The target is a STAS-like domain-containing protein from Deinococcus.

Target sequence: MEITKVSLVNIAKTSVCTSSEDGIRVYDTIITEFTKNHIVDLSFKDVKYVISAFLNAAIGQLYKDYSDTYLRERLALSHVNNEQLEILREVIANAKKYYTNMALYEEHRREILGDDDGED

Starting nanobody, numbered sequentially along the chain: DVQLQASGGGSVQAGGSLRLSCVASQNIDNPYELGWYRQVPGSQRERVALIFTGLTAYAGSVEGRFTISRDNAKNSIYLQMNNLKPEDSAVYYCRARASRDYWGQGTQVTVSS

Predicted structure:
Amino acid sequence: MEITKVSLVNIAKTSVCTSSEDGIRVYDTIITEFTKNHIVDLSFKDVKYVISAFLNAAIGQLYKDYSDTYLRERLALSHVNNEQLEILREVIANAKKYYTNMALYEEHRREILGDDDGED
Amino acid sequence: DVQLQASGGGSVQAGGSLRLSCVASQNIDNPYELGWYRQVPGSQRERVALIFTGLTAYAGSVEGRFTISRDNAKNSIYLQMNNLKPEDSAVYYCRARASRDYWGQGTQVTVSS
Repeated sequence: MEITKVSLVNIAKTSVCTSSEDGIRVYDTIITEFTKNHIVDLSFKDVKYVISAFLNAAIGQLYKDYSDTYLRERLALSHVNNEQLEILREVIANAKKYYTNMALYEEHRREILGDDDGED
Repeated sequence: DVQLQASGGGSVQAGGSLRLSCVASQNIDNPYELGWYRQVPGSQRERVALIFTGLTAYAGSVEGRFTISRDNAKNSIYLQMNNLKPEDSAVYYCRARASRDYWGQGTQVTVSS
């Protein structure tokens, strides 16, 4: 299986990774490689600053449609430092919780309450 | 208490391969980090490869050469090390982080040119 290296700095066109819009471009690049049946090596090389909003857009979003098993096999991170890993831990934990709860809520809402817009 | 046992080290020529194993004596509940660190004498331990919140993360120096994996049924993690270089010589330690921080005793890897 082919490995594609994806550079955060090259995709975002900046070492200061703070824009959700730039994070979405990283996300789009990742899922495009997944449709090609490629493994993604997501490189943090030369990142000088990164915040949770960027990482949630780039990586957290993946948890909506991809399982832990899939991502473990298809997405690797390289050149990460300790600070970046701690931010990413919180982002991933929150994303998993959010998308699990969202899916369960939507299932129950559609089956039990119908198309109620929650006017209460 | 949980004990981590690292094994699989040894001597190998440059370009060779080794597979390290780390077995926990009992299940670790909901770990957010499982992985491998290494240390040469006189240096601090450095991160090599992790399964961190379900994703894999690698040090730049081992990128493309090492692969971490997990066998949940055996409470084990592994490090497949390919295309080994003399710079990879170190004591390799496994680590598990959950509510507590667990370290194995280490296994020596020696790569000769």

Every structure and binding outcome here is a prediction from modeled complexes, not a measurement.

## Step 1: Y58R

The Y58R replacement is predicted to leave affinity about unchanged, so we keep the starting design as the parent sequence. In the binder's CDR2, Y58 rests against target A76 and makes backbone-to-backbone hydrogen bonds with L77 and H79. Arginine gives up the A76 contact but keeps those bonds, which suggests that the backbone matters more here than the ring.

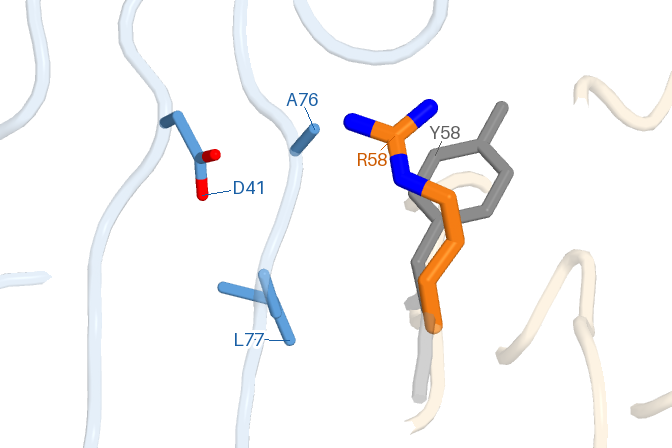
Y58R near target D41, A76 and L77, with the old side chain in gray, the new one in orange and target residues in blue. Only one of the repeated predictions is pictured each time, with dashes for its possible hydrogen bonds; the discussion ignores those that don't recur across predictions.

## Step 2: L55W

Benchmarked against the parent sequence, L55W ranks far lower for predicted binding, and we drop it. The binder's L55, also in CDR2, nestles against target L71, L75 and I92. With tryptophan, no reliable binding arrangement emerges. The patch is hydrophobic, but a large, rigid ring system probably does not fit it.

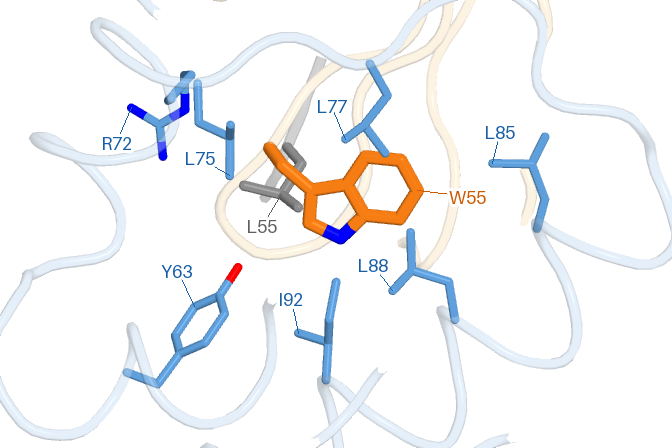
L55W, overlaid on the parent's pose, with target Y63, R72, L75, L77, L85, L88 and I92.

## Step 3: A57E

We modify the binder with A57E, and its predicted affinity falls, so the parent sequence stays. In CDR2, A57 only grazes target L77, V80 and L85. The glutamate variant cannot be placed with confidence, plausibly because a charge would have to shed water among these nonpolar side chains.

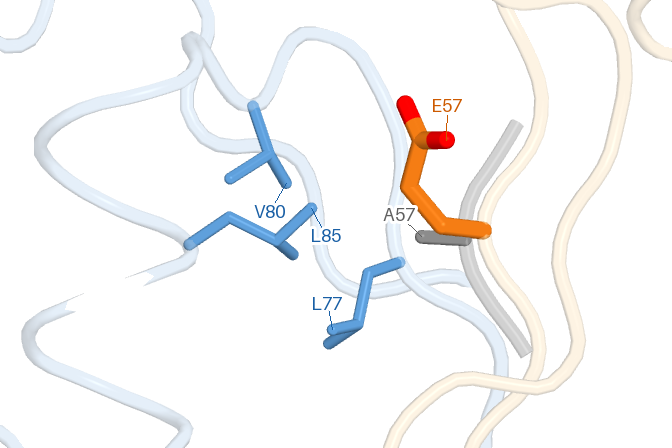
A57E with target L77, V80 and L85.

## Step 4: T53S

As far as predicted binding goes, T53S is highly beneficial, and we carry it forward. The binder's T53, in CDR2, leans on target R89 and I92 and hydrogen-bonds through its backbone to K96. Serine keeps the I92 contact, leaves R89, and makes its backbone bond to target Y63 instead.

The neighborhood shifts too. Binder E33 gains a salt bridge with target R89, binder G54 a backbone bond with target R72, and binder E63 a hydrogen bond to target S78. Meanwhile, binder Y32 comes off R89, and binder R97 loses its salt bridge to target E86. Removing one methyl group seems to let the loop settle differently.

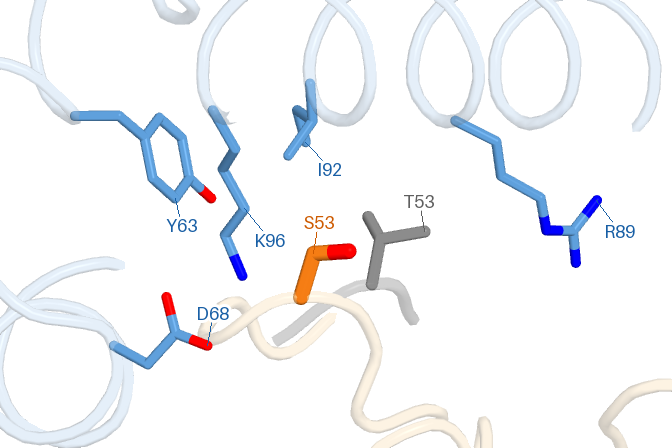
T53S with target Y63, D68, R89, I92 and K96.

## Step 5: F52W+L55I

With F52W+L55I installed, the nanobody is expected to be a better binder, and this becomes the parent sequence. Both replacements lie in CDR2. W52 covers the same target residues as phenylalanine did: L85, L88, R89 and I92. I55 keeps target L75 and I92 and trades Y63 and L71 for L77.

Elsewhere, binder S53 gains a hydrogen bond to target K96, binder E63 loses its bond to S78, and binder R95 approaches the like-charged target R89. Since the replacements arrive together, we cannot credit either alone.

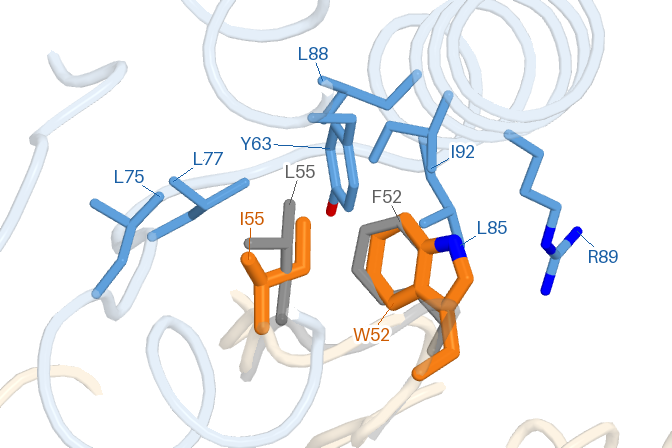
F52W+L55I with target Y63, L75, L77, L85, L88, R89 and I92.

## Step 6: E33Y

Versus the parent sequence, E33Y is predicted to be much the weaker binder, and we set it aside. E33, in the binder's CDR1, forms the salt bridge with target R89. Tyrosine lies against target R72 instead, and the nanobody adopts a different pose. The charge pair may help hold its orientation.

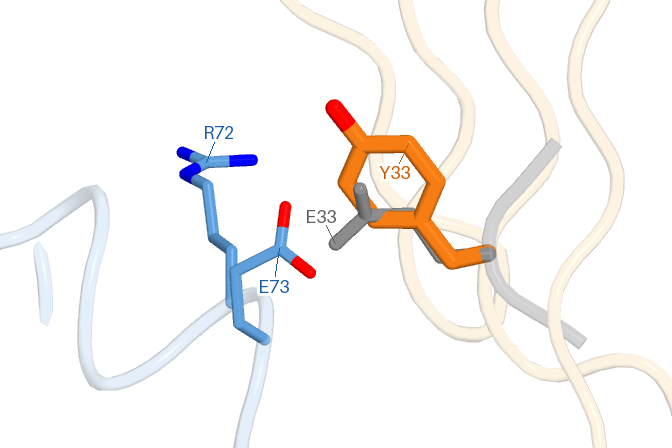
E33Y, with the parent overlaid on the new pose, near target R72 and E73.

## Step 7: E33V

The E33V replacement sharply reduces predicted affinity and is not kept. Valine is short and uncharged, so it cannot take over the binder's salt bridge to target R89, and the complex finds no convincing arrangement. With both a large and a small neutral residue faring badly, the lost charge is the likely common cause.

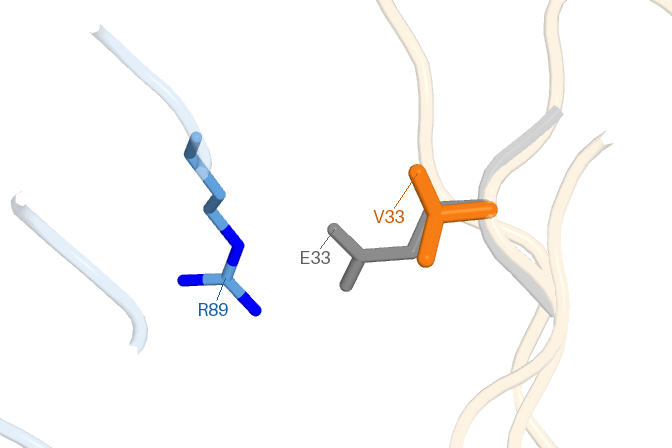
E33V, overlaid on the parent's pose, with target R89.

## Step 8: Y58M

Set against the parent sequence, Y58M ranks lower for modeled binding, so tyrosine stays. The binder's Y58 now makes backbone bonds with target L77, H79 and V80, and methionine retains only the link to L77. Binder W52 also loses target L88, and binder S53 its bond to K96. The side chain may influence how the backbone lies, though the contacts do not explain why arginine was tolerated in the earlier parent.

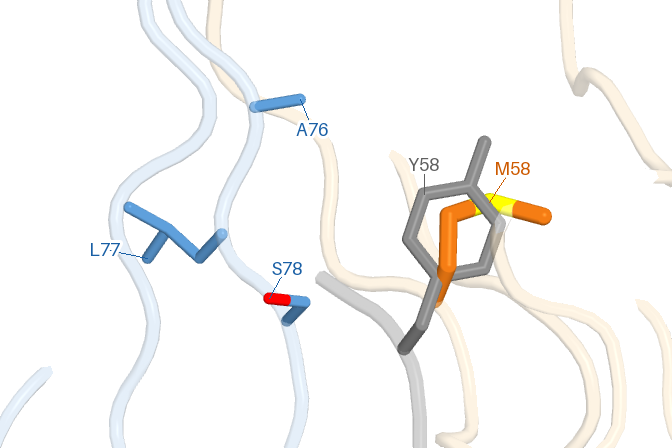
Y58M with target A76, L77 and S78.

## Step 9: G54A

We introduce G54A, and predicted affinity falls steeply, so we keep glycine. G54, in the binder's CDR2, hydrogen-bonds backbone to backbone with target R72. With alanine, the binding mode becomes uncertain. Glycine allows close approaches and backbone angles that other residues disfavor, and this spot may need either.

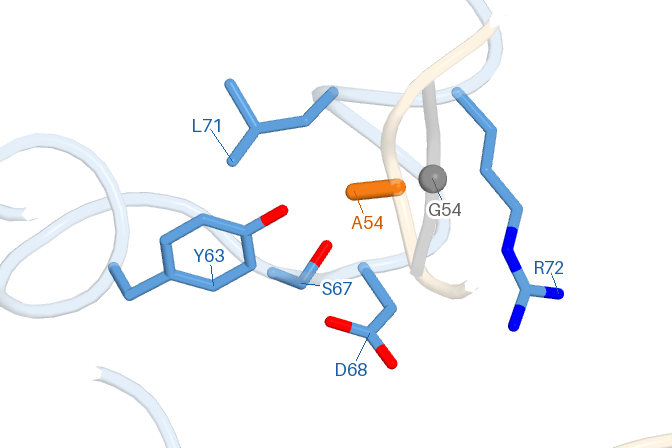
G54A with target Y63, S67, D68, L71 and R72.

## Step 10: D29E

For predicted binding, D29E is strongly detrimental, and the parent sequence stands. Neither residue makes a lasting target contact from this CDR1 position. Yet binder E33 loses its salt bridge to target R89, and binder L50 leaves target L85. Binder Y32 returns to R89, and binder S53 bonds to K96 through its backbone instead of its side chain. The effect looks indirect, perhaps through loop shape, but the contacts do not reveal how.

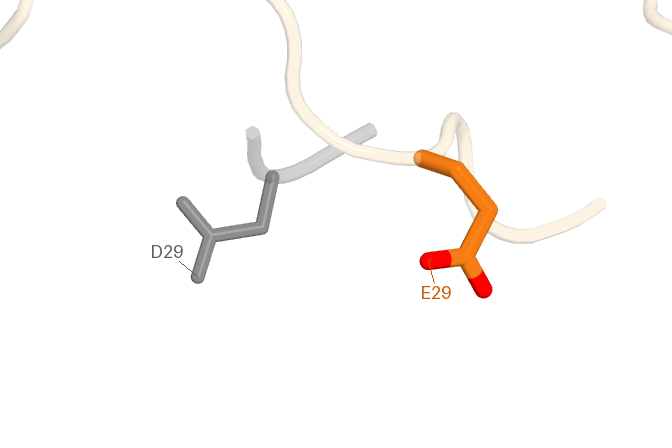
D29E, with the parent overlaid on the new pose and no target residue close enough to draw.

## Step 11: S53G

With S53G installed, the nanobody is expected to be a far poorer binder, and we discard it. The binder's S53 makes a backbone bond to target Y63 and both touches and hydrogen-bonds to target K96. Glycine holds no stable contact. So smaller is not simply better: serine may supply a useful hydroxyl and some backbone restraint without threonine's bulk.

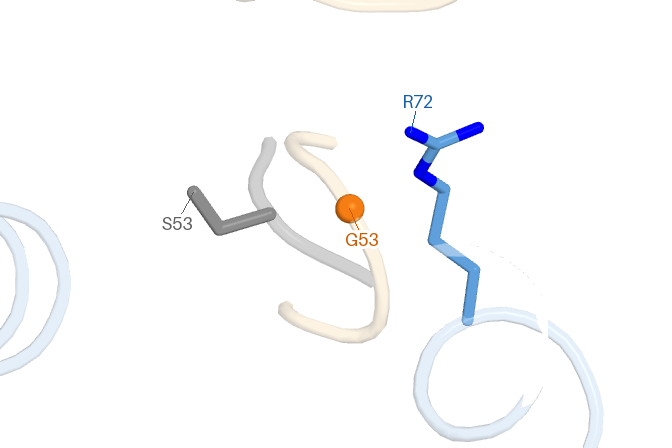
S53G, with the parent overlaid on the new pose, near target R72.

## Step 12: I55R

Compared with the parent sequence, I55R is predicted to bind far more weakly, so isoleucine remains. The binder's I55 sits against target L75, L77 and I92, and the arginine variant yields no trustworthy pose. Together with the tryptophan result, this suggests a site suited to a medium-sized, uncharged aliphatic side chain.

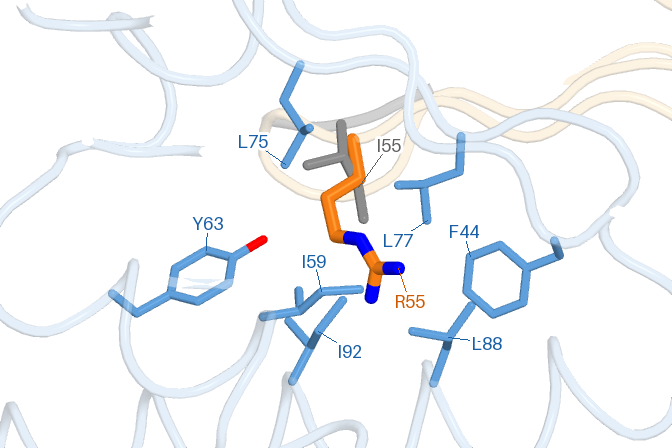
I55R, overlaid on the parent's pose, with target F44, I59, Y63, L75, L77, L88 and I92.

## Step 13: A57H

The A57H replacement greatly reduces predicted affinity, and we leave it behind. The binder's alanine just brushes target L77 and V80, whereas histidine leaves the pose unresolved. Like glutamate, it brings polar atoms to a nonpolar surface, and its ring may also be the wrong shape.

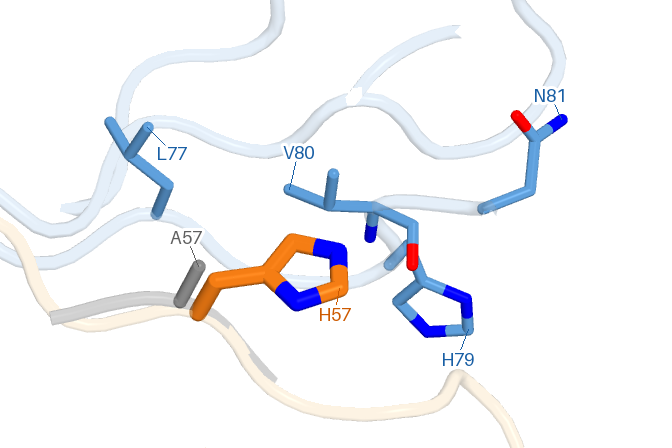
A57H, overlaid on the parent's pose, with target L77, H79, V80 and N81.

## Step 14: A57I

Benchmarked against the parent sequence, A57I ranks higher for predicted binding, and we adopt it. Where alanine hardly reaches target L77 and V80, isoleucine packs against both. This apparently outweighs binder W52 losing target L88 and binder E63 losing a hydrogen bond to target H79. There seems to be room here, provided the added bulk is aliphatic.

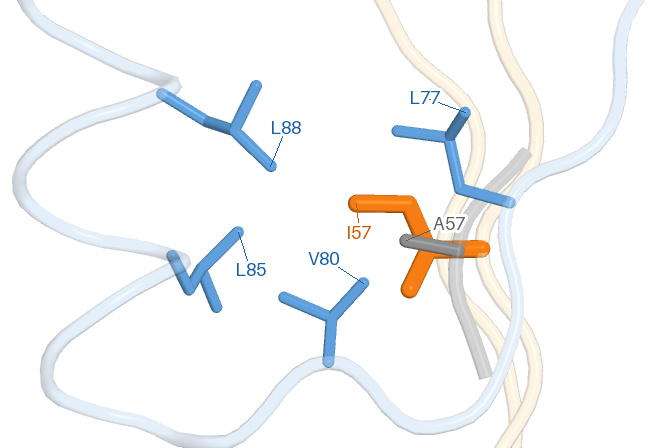
A57I with target L77, V80, L85 and L88.

## Step 15: D29A+E33D

We modify CDR1 with D29A+E33D, and predicted affinity drops sharply, so neither replacement is kept. Binder position 29 still has no steady target contact, and D33 still forms the salt bridge with target R89. Binder E63 gains contact with target D41, but binder I51, W52 and R97 lose their packing on target R72, L85 and R89, respectively. The shorter acid may pull the interface out of place, or the loop may miss D29; we cannot separate the two.

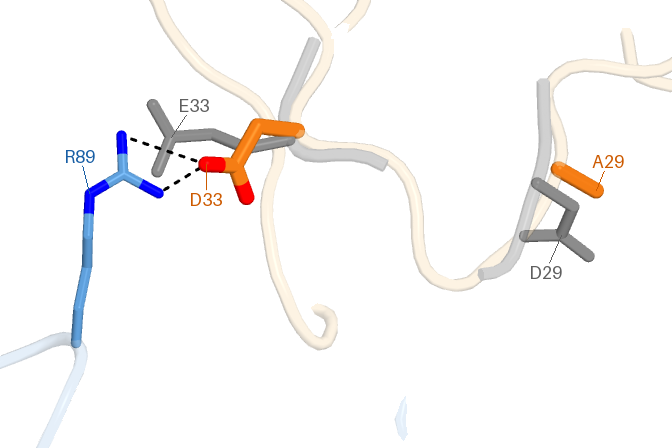
D29A+E33D with target R89.

## Step 16: W52L

As far as predicted binding goes, W52L is beneficial, and we carry it forward. The binder's tryptophan lies against target L85, R89 and I92, and leucine keeps R89 and I92. Binder Y37, in the framework, now hydrogen-bonds to R89, while binder S53 and I55 gain packing on target Y63 and L71, respectively. In exchange, binder R47 and S53 lose hydrogen bonds to target N82 and K96, and I55 leaves I92. The smaller side chain may let its neighbors seat better.

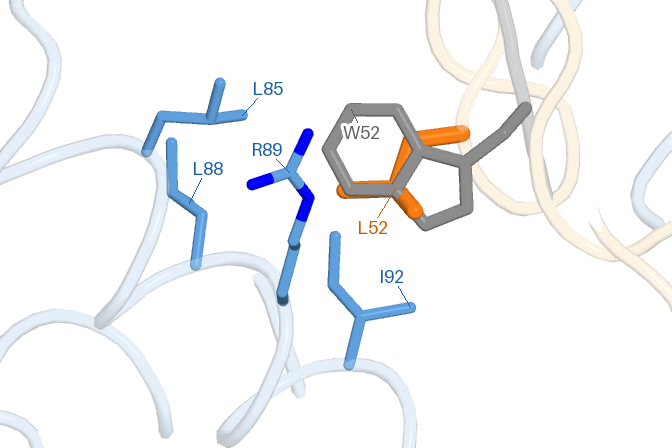
W52L with target L85, L88, R89 and I92.

## What this target wants

The best design carries F52L+T53S+L55I+A57I. It is predicted to bind far better than the starting nanobody, with a confidently modeled interface.

Final sequence: DVQLQASGGGSVQAGGSLRLSCVASQNIDNPYELGWYRQVPGSQRERVALILSGITIYAGSVEGRFTISRDNAKNSIYLQMNNLKPEDSAVYYCRARASRDYWGQGTQVTVSS

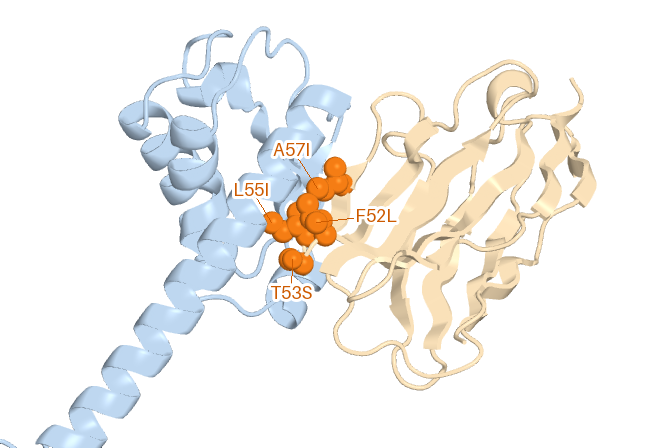
The final complex, with the target in pale blue, the binder in pale orange and side chains that differ from the start as orange spheres.

The predictions favor an interface carried by CDR2. The backbone of binder T56 and Y58 pairs with the target's strand and adjoining loop from L75 to V80. Aliphatic side chains cover the nearby hydrophobic surface: binder L52 on target I92 and R89, binder I55 on target Y63, L71, L75 and L77, and binder I57 on target L77, V80 and L85. Between them, the models prefer serine at 53 and glycine at 54.

Outside CDR2, they favor keeping binder D29, despite its lack of contact, and binder E33, paired with target R89. Binder Y37, R47 and E63 add framework contacts whose importance is untested.

The replacements to avoid, by these predictions, are tryptophan or arginine at binder position 55, glutamate or histidine at 57, methionine at 58, glycine at 53, alanine at 54 and neutral residues at 33.